# Side-chain chemistry of a minibinder for a nucleotidyl transferase domain

A site that mixes charged and greasy surfaces poses a chemical problem: a binder must cover nonpolar groups without stranding nearby charges away from water. The site considered here, on a polymerase nucleotidyl transferase domain-containing protein from Synechococcales, brings together aspartates, arginines, leucines and aromatic rings.

Target sequence: MTSIPPPLVTREALRAFTQRLVEHLAPQKVILFGSQARGRARWDSDADILVVMPFEGSSFEQRLTMLQVGASSFPVDLLLCRPEAAAQRYDWGDPFIREALDHGEVLHG

Starting 64-residue binder: MEKYEKYREKFISEVLKVIGQPNRYKKIRRIWDKLMDEIVEKDFDPELAEFLNRMYAEVIDYLR

Predicted complex (target, then binder):
Amino acid sequence: MTSIPPPLVTREALRAFTQRLVEHLAPQKVILFGSQARGRARWDSDADILVVMPFEGSSFEQRLTMLQVGASSFPVDLLLCRPEAAAQRYDWGDPFIREALDHGEVLHG
Amino acid sequence: MEKYEKYREKFISEVLKVIGQPNRYKKIRRIWDKLMDEIVEKDFDPELAEFLNRMYAEVIDYLR
Repeated sequence: MTSIPPPLVTREALRAFTQRLVEHLAPQKVILFGSQARGRARWDSDADILVVMPFEGSSFEQRLTMLQVGASSFPVDLLLCRPEAAAQRYDWGDPFIREALDHGEVLHG
Repeated sequence: MEKYEKYREKFISEVLKVIGQPNRYKKIRRIWDKLMDEIVEKDFDPELAEFLNRMYAEVIDYLR
């Protein structure tokens, strides 16, 4: 007996994750991109999420804070970018920033 | 473009470490993002950005 499990990532879960980030960190933008946004996700696909916000210190440490604050029950792959860096990488044609900003599903901002 | 070759060598070296692993494309994205963070703060210029975007496309095409 084999069945496909329900998806780990749902829009309700994404909204809850986003709401917790907004309440504690006030990000400028939270955008779903990648396979979830394109409608090509498998049941076990993670969520690719761009967060644009100012922060001090390393992006690694800020990303850990966001994962703790968001407390997701699903796998999340966070792309964190300062606003000025996001604009600059977008202008340069960074494939991930452009995919997110041009074709992503806006969760906040 | 030999002045940018150190970045190509660094990126490819890191990609080769993950090419046989599960989720290799996600790992390659993380390698790319880390490289972009370093460049935005230290060695930014538009010519370098164009060089790296072309390199990324070539690497992905090879892996496809």

All structures and changes in binding are computed predictions, not measurements. Each candidate is made from and compared with the template, the best design so far. Mutated residues always belong to the binder, and their contact partners to the target.

## 1. Arg30 to Gln, Val40 to Ala, Phe44 to Ile

In helix 2, Arg30 forms a salt bridge with the target's Asp77, and Val40 rests against Arg89 and Trp92. Phe44, in the following loop, touches Gln88 and Trp92. Predicted binding is reduced, and the candidate cannot be placed reliably. Losing a charge while trimming nonpolar surface may be responsible.

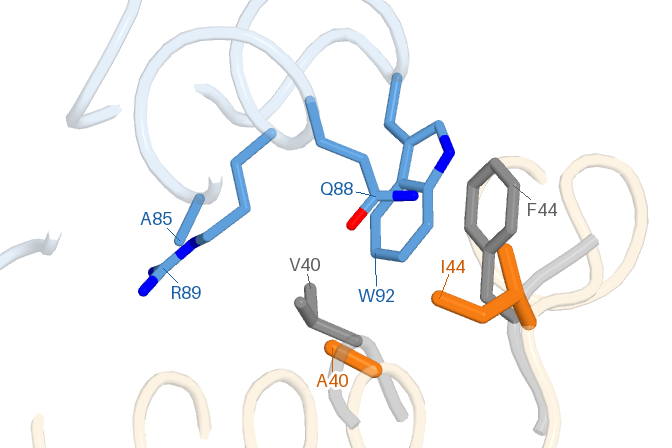
Val40 to Ala and Phe44 to Ile near Ala85, Gln88, Arg89 and Trp92, with old side chains gray, new ones orange and target residues blue. Dashes in these pictures mark polar contacts in a single prediction; only those that persist from model to model count as bonds in the text.

## 2. Asp33 to Ser, Asn53 to Gly

Asp33 touches the target's Leu79 and pairs with Arg89, while Asn53, in helix 3, hydrogen-bonds to the Trp92 backbone. Predicted affinity is lower, with no dependable binding geometry. Both replacements shorten side chains that made contacts, and glycine may also loosen the helix.

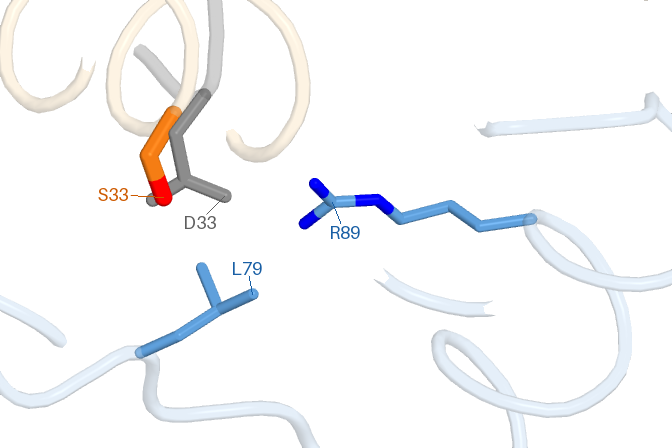
Asp33 to Ser beside the target's Leu79 and Arg89.

## 3. Lys26 to Arg, Ala49 to Arg

Lys26, in helix 2, bridges the target's Asp46 and Asp48; Ala49, in helix 3, lies against Trp92. The candidate scores below the template, and its placement is uncertain. Position 26 keeps its charge, so crowding at 49 is a plausible but unproven cause.

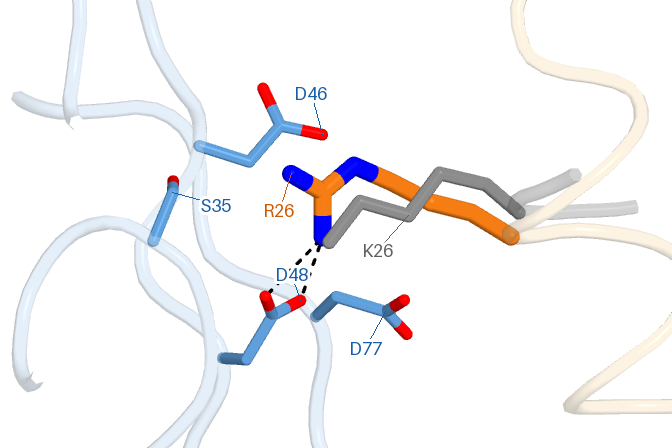
Lys26 to Arg near the target's Ser35, Asp46, Asp48 and Asp77.

## 4. Trp32 to His, Phe44 to Asn

Trp32, in helix 2, hydrogen-bonds to the target's Asp94 and covers Pro95 and Phe96. Phe44 meets Gln88 and Trp92. Predicted binding is greatly improved, making this the new template.

His32 retains only Phe96, and Asn44 merely grazes its partners. The binder's Pro46 now reaches Trp92, and Arg30 bonds to the Leu78 backbone, though near the like-charged Arg63. Shedding bulk may let the helices seat differently.

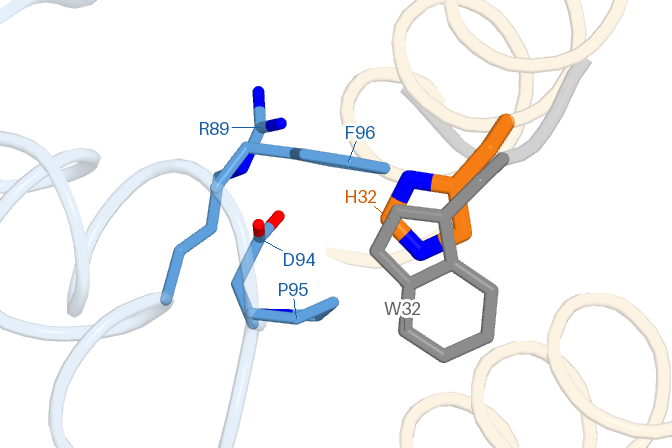
Trp32 to His beside the target's Arg89, Asp94, Pro95 and Phe96.

## 5. Asp33 to Glu, Met36 to Arg, Asn44 to Leu

Asp33 contacts the target's Leu79 and Arg89, Met36 leans on Arg89, and Asn44 skims Gln88 and Trp92. Predicted binding is much weaker, and no trustworthy complex emerges. Arg36 could repel Arg89, although the other mutations may contribute.

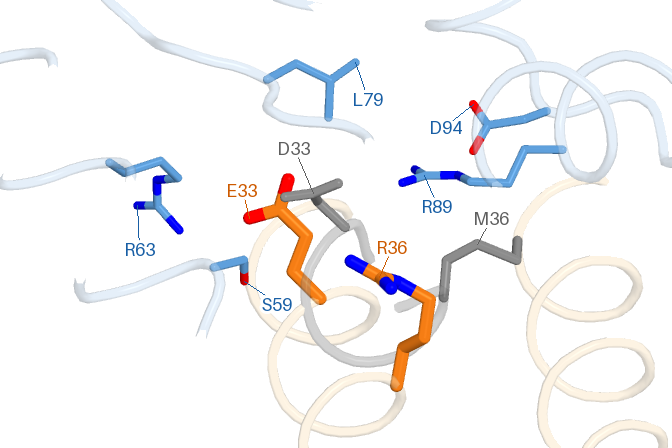
Asp33 to Glu and Met36 to Arg near the target's Ser59, Arg63, Leu79, Arg89 and Asp94.

## 6. Tyr25 to Phe, Asp37 to Glu, Glu38 to Ser

Of these helix 2 residues, only Asp37 consistently engages the target, through a hydrogen bond to Ser59 and a salt bridge to Arg89. Predicted affinity is higher, and all three mutations are kept.

Glu37 holds Ser59 but releases Arg89, while Phe25 and Ser38 make no lasting contact. Lys26 gains a bridge to Asp77, and Arg30 loses its bond to Leu78. These exchanges do not clearly explain the gain.

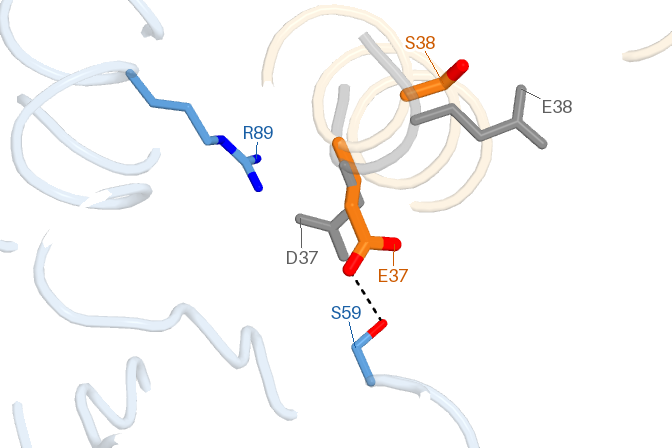
Asp37 to Glu and Glu38 to Ser near the target's Ser59 and Arg89.

## 7. Asp33 to Asn, Pro46 to Ile

Asp33 sits against the target's Leu79 and pairs with Arg89; Pro46, opening helix 3, touches Trp92. This candidate scores below the template.

Ile46 preserves its contact, and Asn33 keeps Leu79 but only hydrogen-bonds to Arg89. The binder's Asn44 gains Gln88 and Tyr56 gains Pro95, while the Lys26–Asp77 bridge and Val40–Gln88 contact disappear. Giving up charge pairing for little extra surface may be the cost.

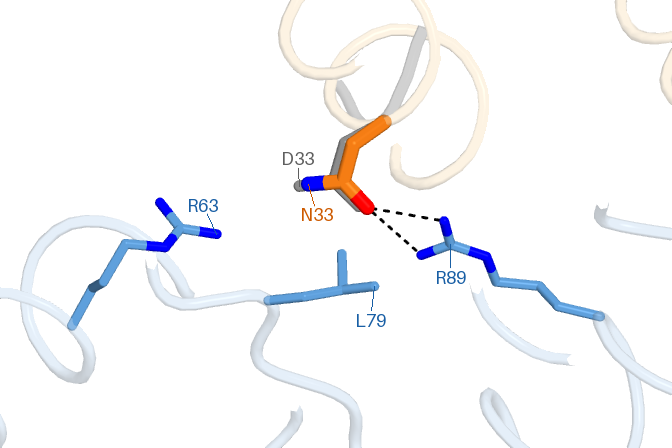
Asp33 to Asn near the target's Arg63, Leu79 and Arg89.

## 8. Arg29 to His, Arg30 to Asp

Arg29, in helix 2, bridges the target's Asp48 and Asp77 and lies against its Phe33 and Phe96. Arg30 is near Arg63. Predicted binding is sharply reduced.

His29 keeps only Phe96, Asp30 faces the like-charged Asp77, and Lys26 loses its bridges to Asp46 and Asp48. The aspartate cluster probably needs the positive charge that has been removed.

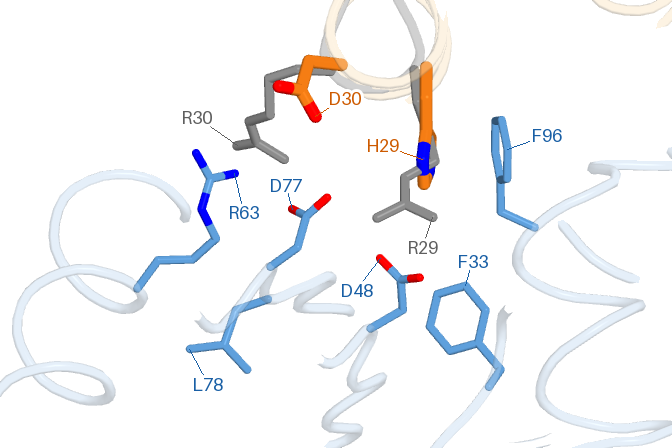
Arg29 to His and Arg30 to Asp near the target's Phe33, Asp48, Arg63, Asp77, Leu78 and Phe96.

## 9. Lys34 to Glu, Glu41 to Asp, Asn44 to Gly

In helix 2, Lys34 has no regular partner and Glu41 pairs with the target's Arg82. Asn44 brushes Trp92. Predicted affinity is far lower.

Gly44 still brushes Trp92, but neither Glu34 nor Asp41 holds the target. Arg30 regains the Leu78 backbone, while the Lys26–Asp77 bridge and Val40–Gln88 contact go. Added negative charge or loop flexibility may matter, since the contacts hardly explain so large a drop.

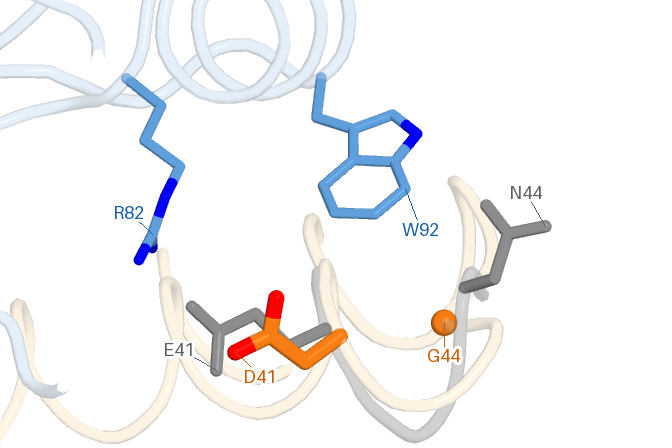
Glu41 to Asp and Asn44 to Gly near the target's Arg82 and Trp92.

## 10. Tyr4 to Phe, Glu14 to Ala, Asp43 to Glu

Tyr4 and Glu14 lie in helix 1 and Asp43 ends helix 2, all without persistent target contacts. Predicted binding is stronger, so the candidate becomes the template. The replacements also lack such contacts, leaving the gain unexplained, though alanine and glutamate generally suit helices.

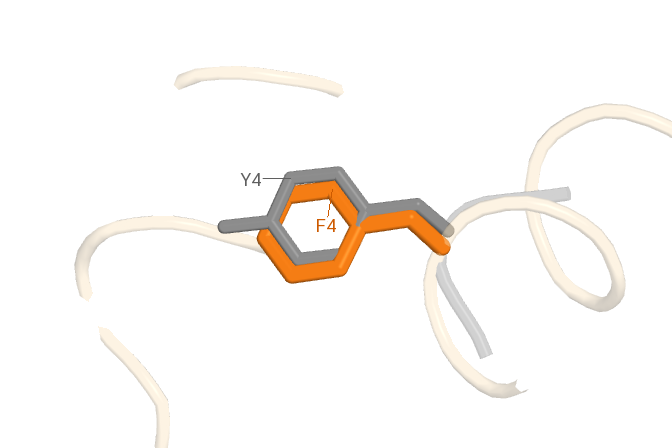
Tyr4 to Phe, with no target residue close enough to draw.

## 11. Glu9 to Leu, Asp61 to Ala

Neither Glu9, in helix 1, nor Asp61, in helix 3, has a steady partner on the target. Predicted binding is essentially unchanged, and the template stays. The new side chains likewise remain outside the interface.

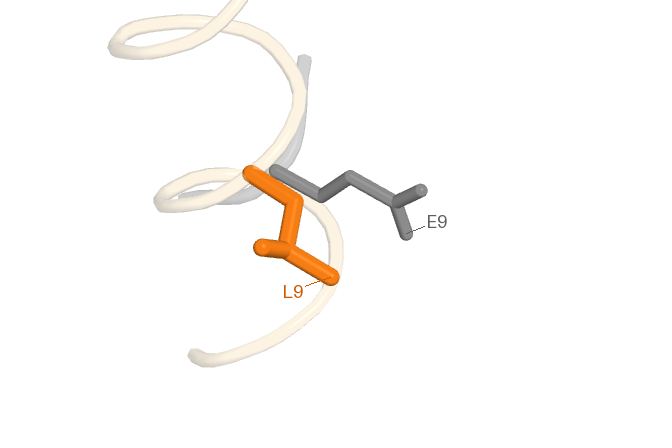
Glu9 to Leu, with no target residue within drawing range.

## 12. Asp33 to Trp, Tyr56 to Met

Asp33 still contacts the target's Leu79 and Arg89, and Tyr56, in helix 3, touches Phe96. Predicted binding is improved, and both mutations carry forward.

Trp33 nestles among Leu50, Leu79, Leu80, Cys81, Arg89, Phe96 and Ile97. It hydrogen-bonds to the Leu80 backbone, and its own backbone bonds to Arg89. Met56 keeps Phe96, which the binder's Phe25 now also reaches. Filling this largely nonpolar pocket probably outweighs the lost salt bridge, as Ser or Asn could not, although Met56 may share the credit.

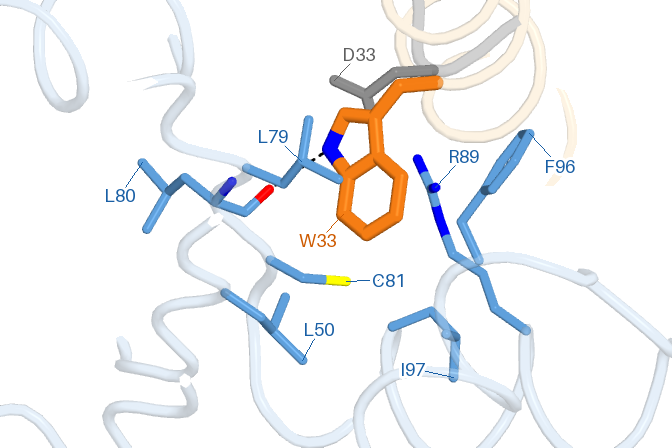
Asp33 to Trp among the target's Leu50, Leu79, Leu80, Cys81, Arg89, Phe96 and Ile97.

## 13. Glu41 to Arg, Asp45 to Asn

Glu41 pairs with the target's Arg82, and the loop residue Asp45 grazes Trp92. The candidate scores about level with the template and is not retained. Asn45 still grazes Trp92, but Arg41 finds no partner. The bridge thus seems dispensable, and is unlikely by itself to explain candidate 9.

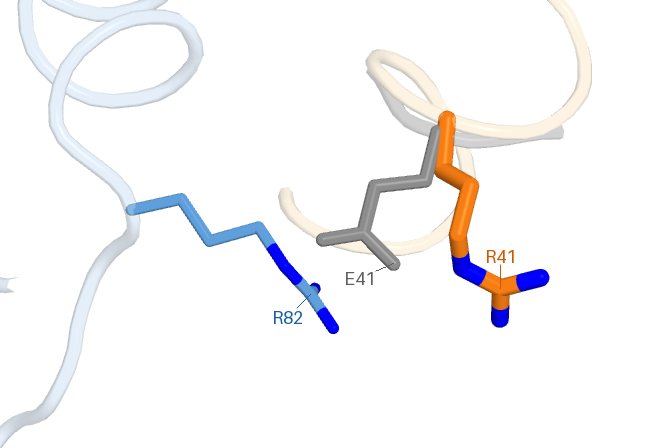
Glu41 to Arg near the target's Arg82.

## 14. Phe25 to Met, Lys26 to Asp, Glu37 to Asn

Phe25 touches the target's Phe96, Lys26 bridges Asp46 and Asp48 while touching Asp77, and Glu37 bonds to Ser59. Predicted binding is far weaker.

Asp26 now confronts those aspartates, and repulsion is the likeliest cause. In addition, both Met25 and Trp33 lose contact with Phe96, and Asn37 switches to Arg89.

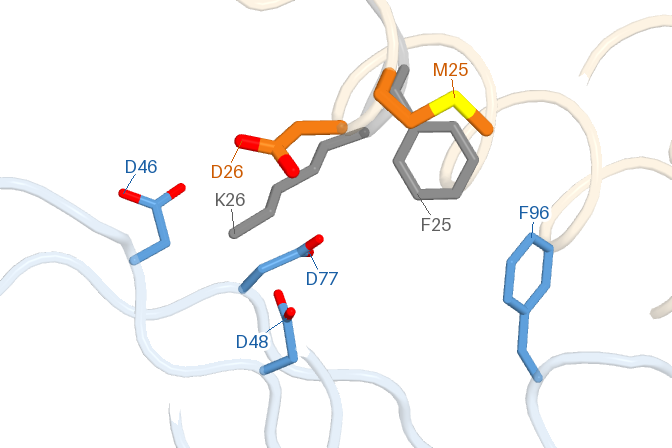
Lys26 to Asp and Phe25 to Met near the target's Asp46, Asp48, Asp77 and Phe96.

## 15. Lys26 to His, Arg30 to Trp, Met36 to Arg

Lys26 pairs with the target's Asp46 and Asp48. Arg30 bridges Asp77, bonds to the Leu78 backbone and touches Arg63, while Met36 rests on Arg89. Predicted affinity is much lower, and the model settles on no reliable arrangement. Plausibly, the aspartates lose needed positive charge while Arg89 again faces an arginine.

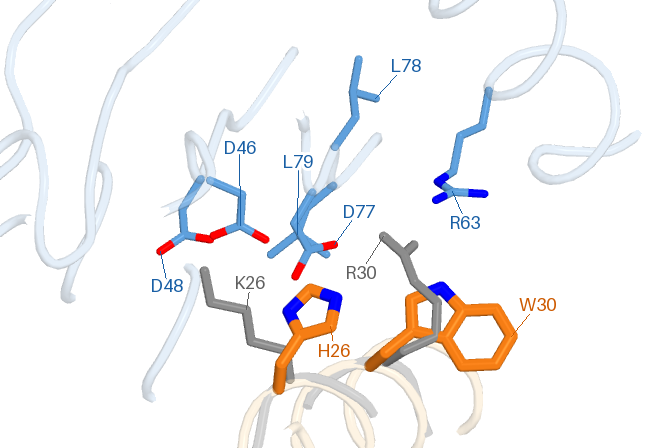
Arg30 to Trp and Lys26 to His, laid onto the template's pose near the target's Asp46, Asp48, Arg63, Asp77, Leu78 and Leu79.

## 16. Asp45 to Glu, Ile60 to Leu

Asp45 lightly touches the target's Trp92, and Ile60, in helix 3, just reaches Phe96. Predicted binding is about the same, so the template stands. Both contacts remain marginal, as might be expected of conservative mutations at the rim.

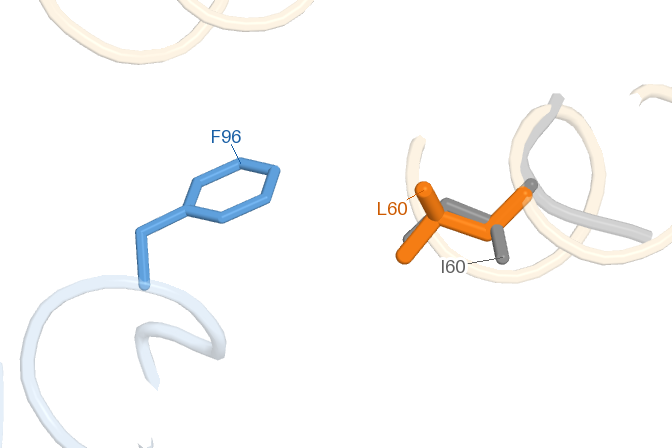
Ile60 to Leu near the target's Phe96.

## What the predictions favor

The best design is candidate 12, which also carries the mutations of candidates 4, 6 and 10. It scores far above the starting binder, and its interface is predicted with confidence.

Final sequence: MEKFEKYREKFISAVLKVIGQPNRFKKIRRIHWKLMESIVEKENDPELAEFLNRMMAEVIDYLR

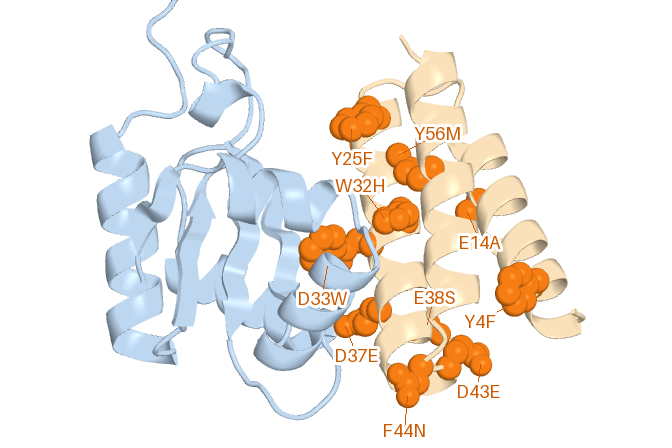
The final complex, with the target pale blue, the binder pale orange and side chains that differ from the start as orange spheres.

Because mutations are tested in groups, individual preferences remain inferences. The predictions favor positive side chains at binder positions 26, 29 and 30, facing the target's Asp46, Asp48 and Asp77. Beside them, they favor tryptophan at 33, filling the pocket around Leu79, Phe96 and Ile97.

The binder's Phe25, His32 and Met56 surround the target's Phe96. Nonpolar Met36 and Val40 cover Arg89, and compact Val40, Pro46 and Ala49 meet Trp92. Glu37 and Asn53 supply hydrogen bonds to Ser59 and the Trp92–Gly93 backbone.

The predictions argue against acidic residues at 26 or 30, arginine at 36 or 49, and keeping both Trp32 and Phe44. Positions 9, 41, 45, 60 and 61 appear more forgiving.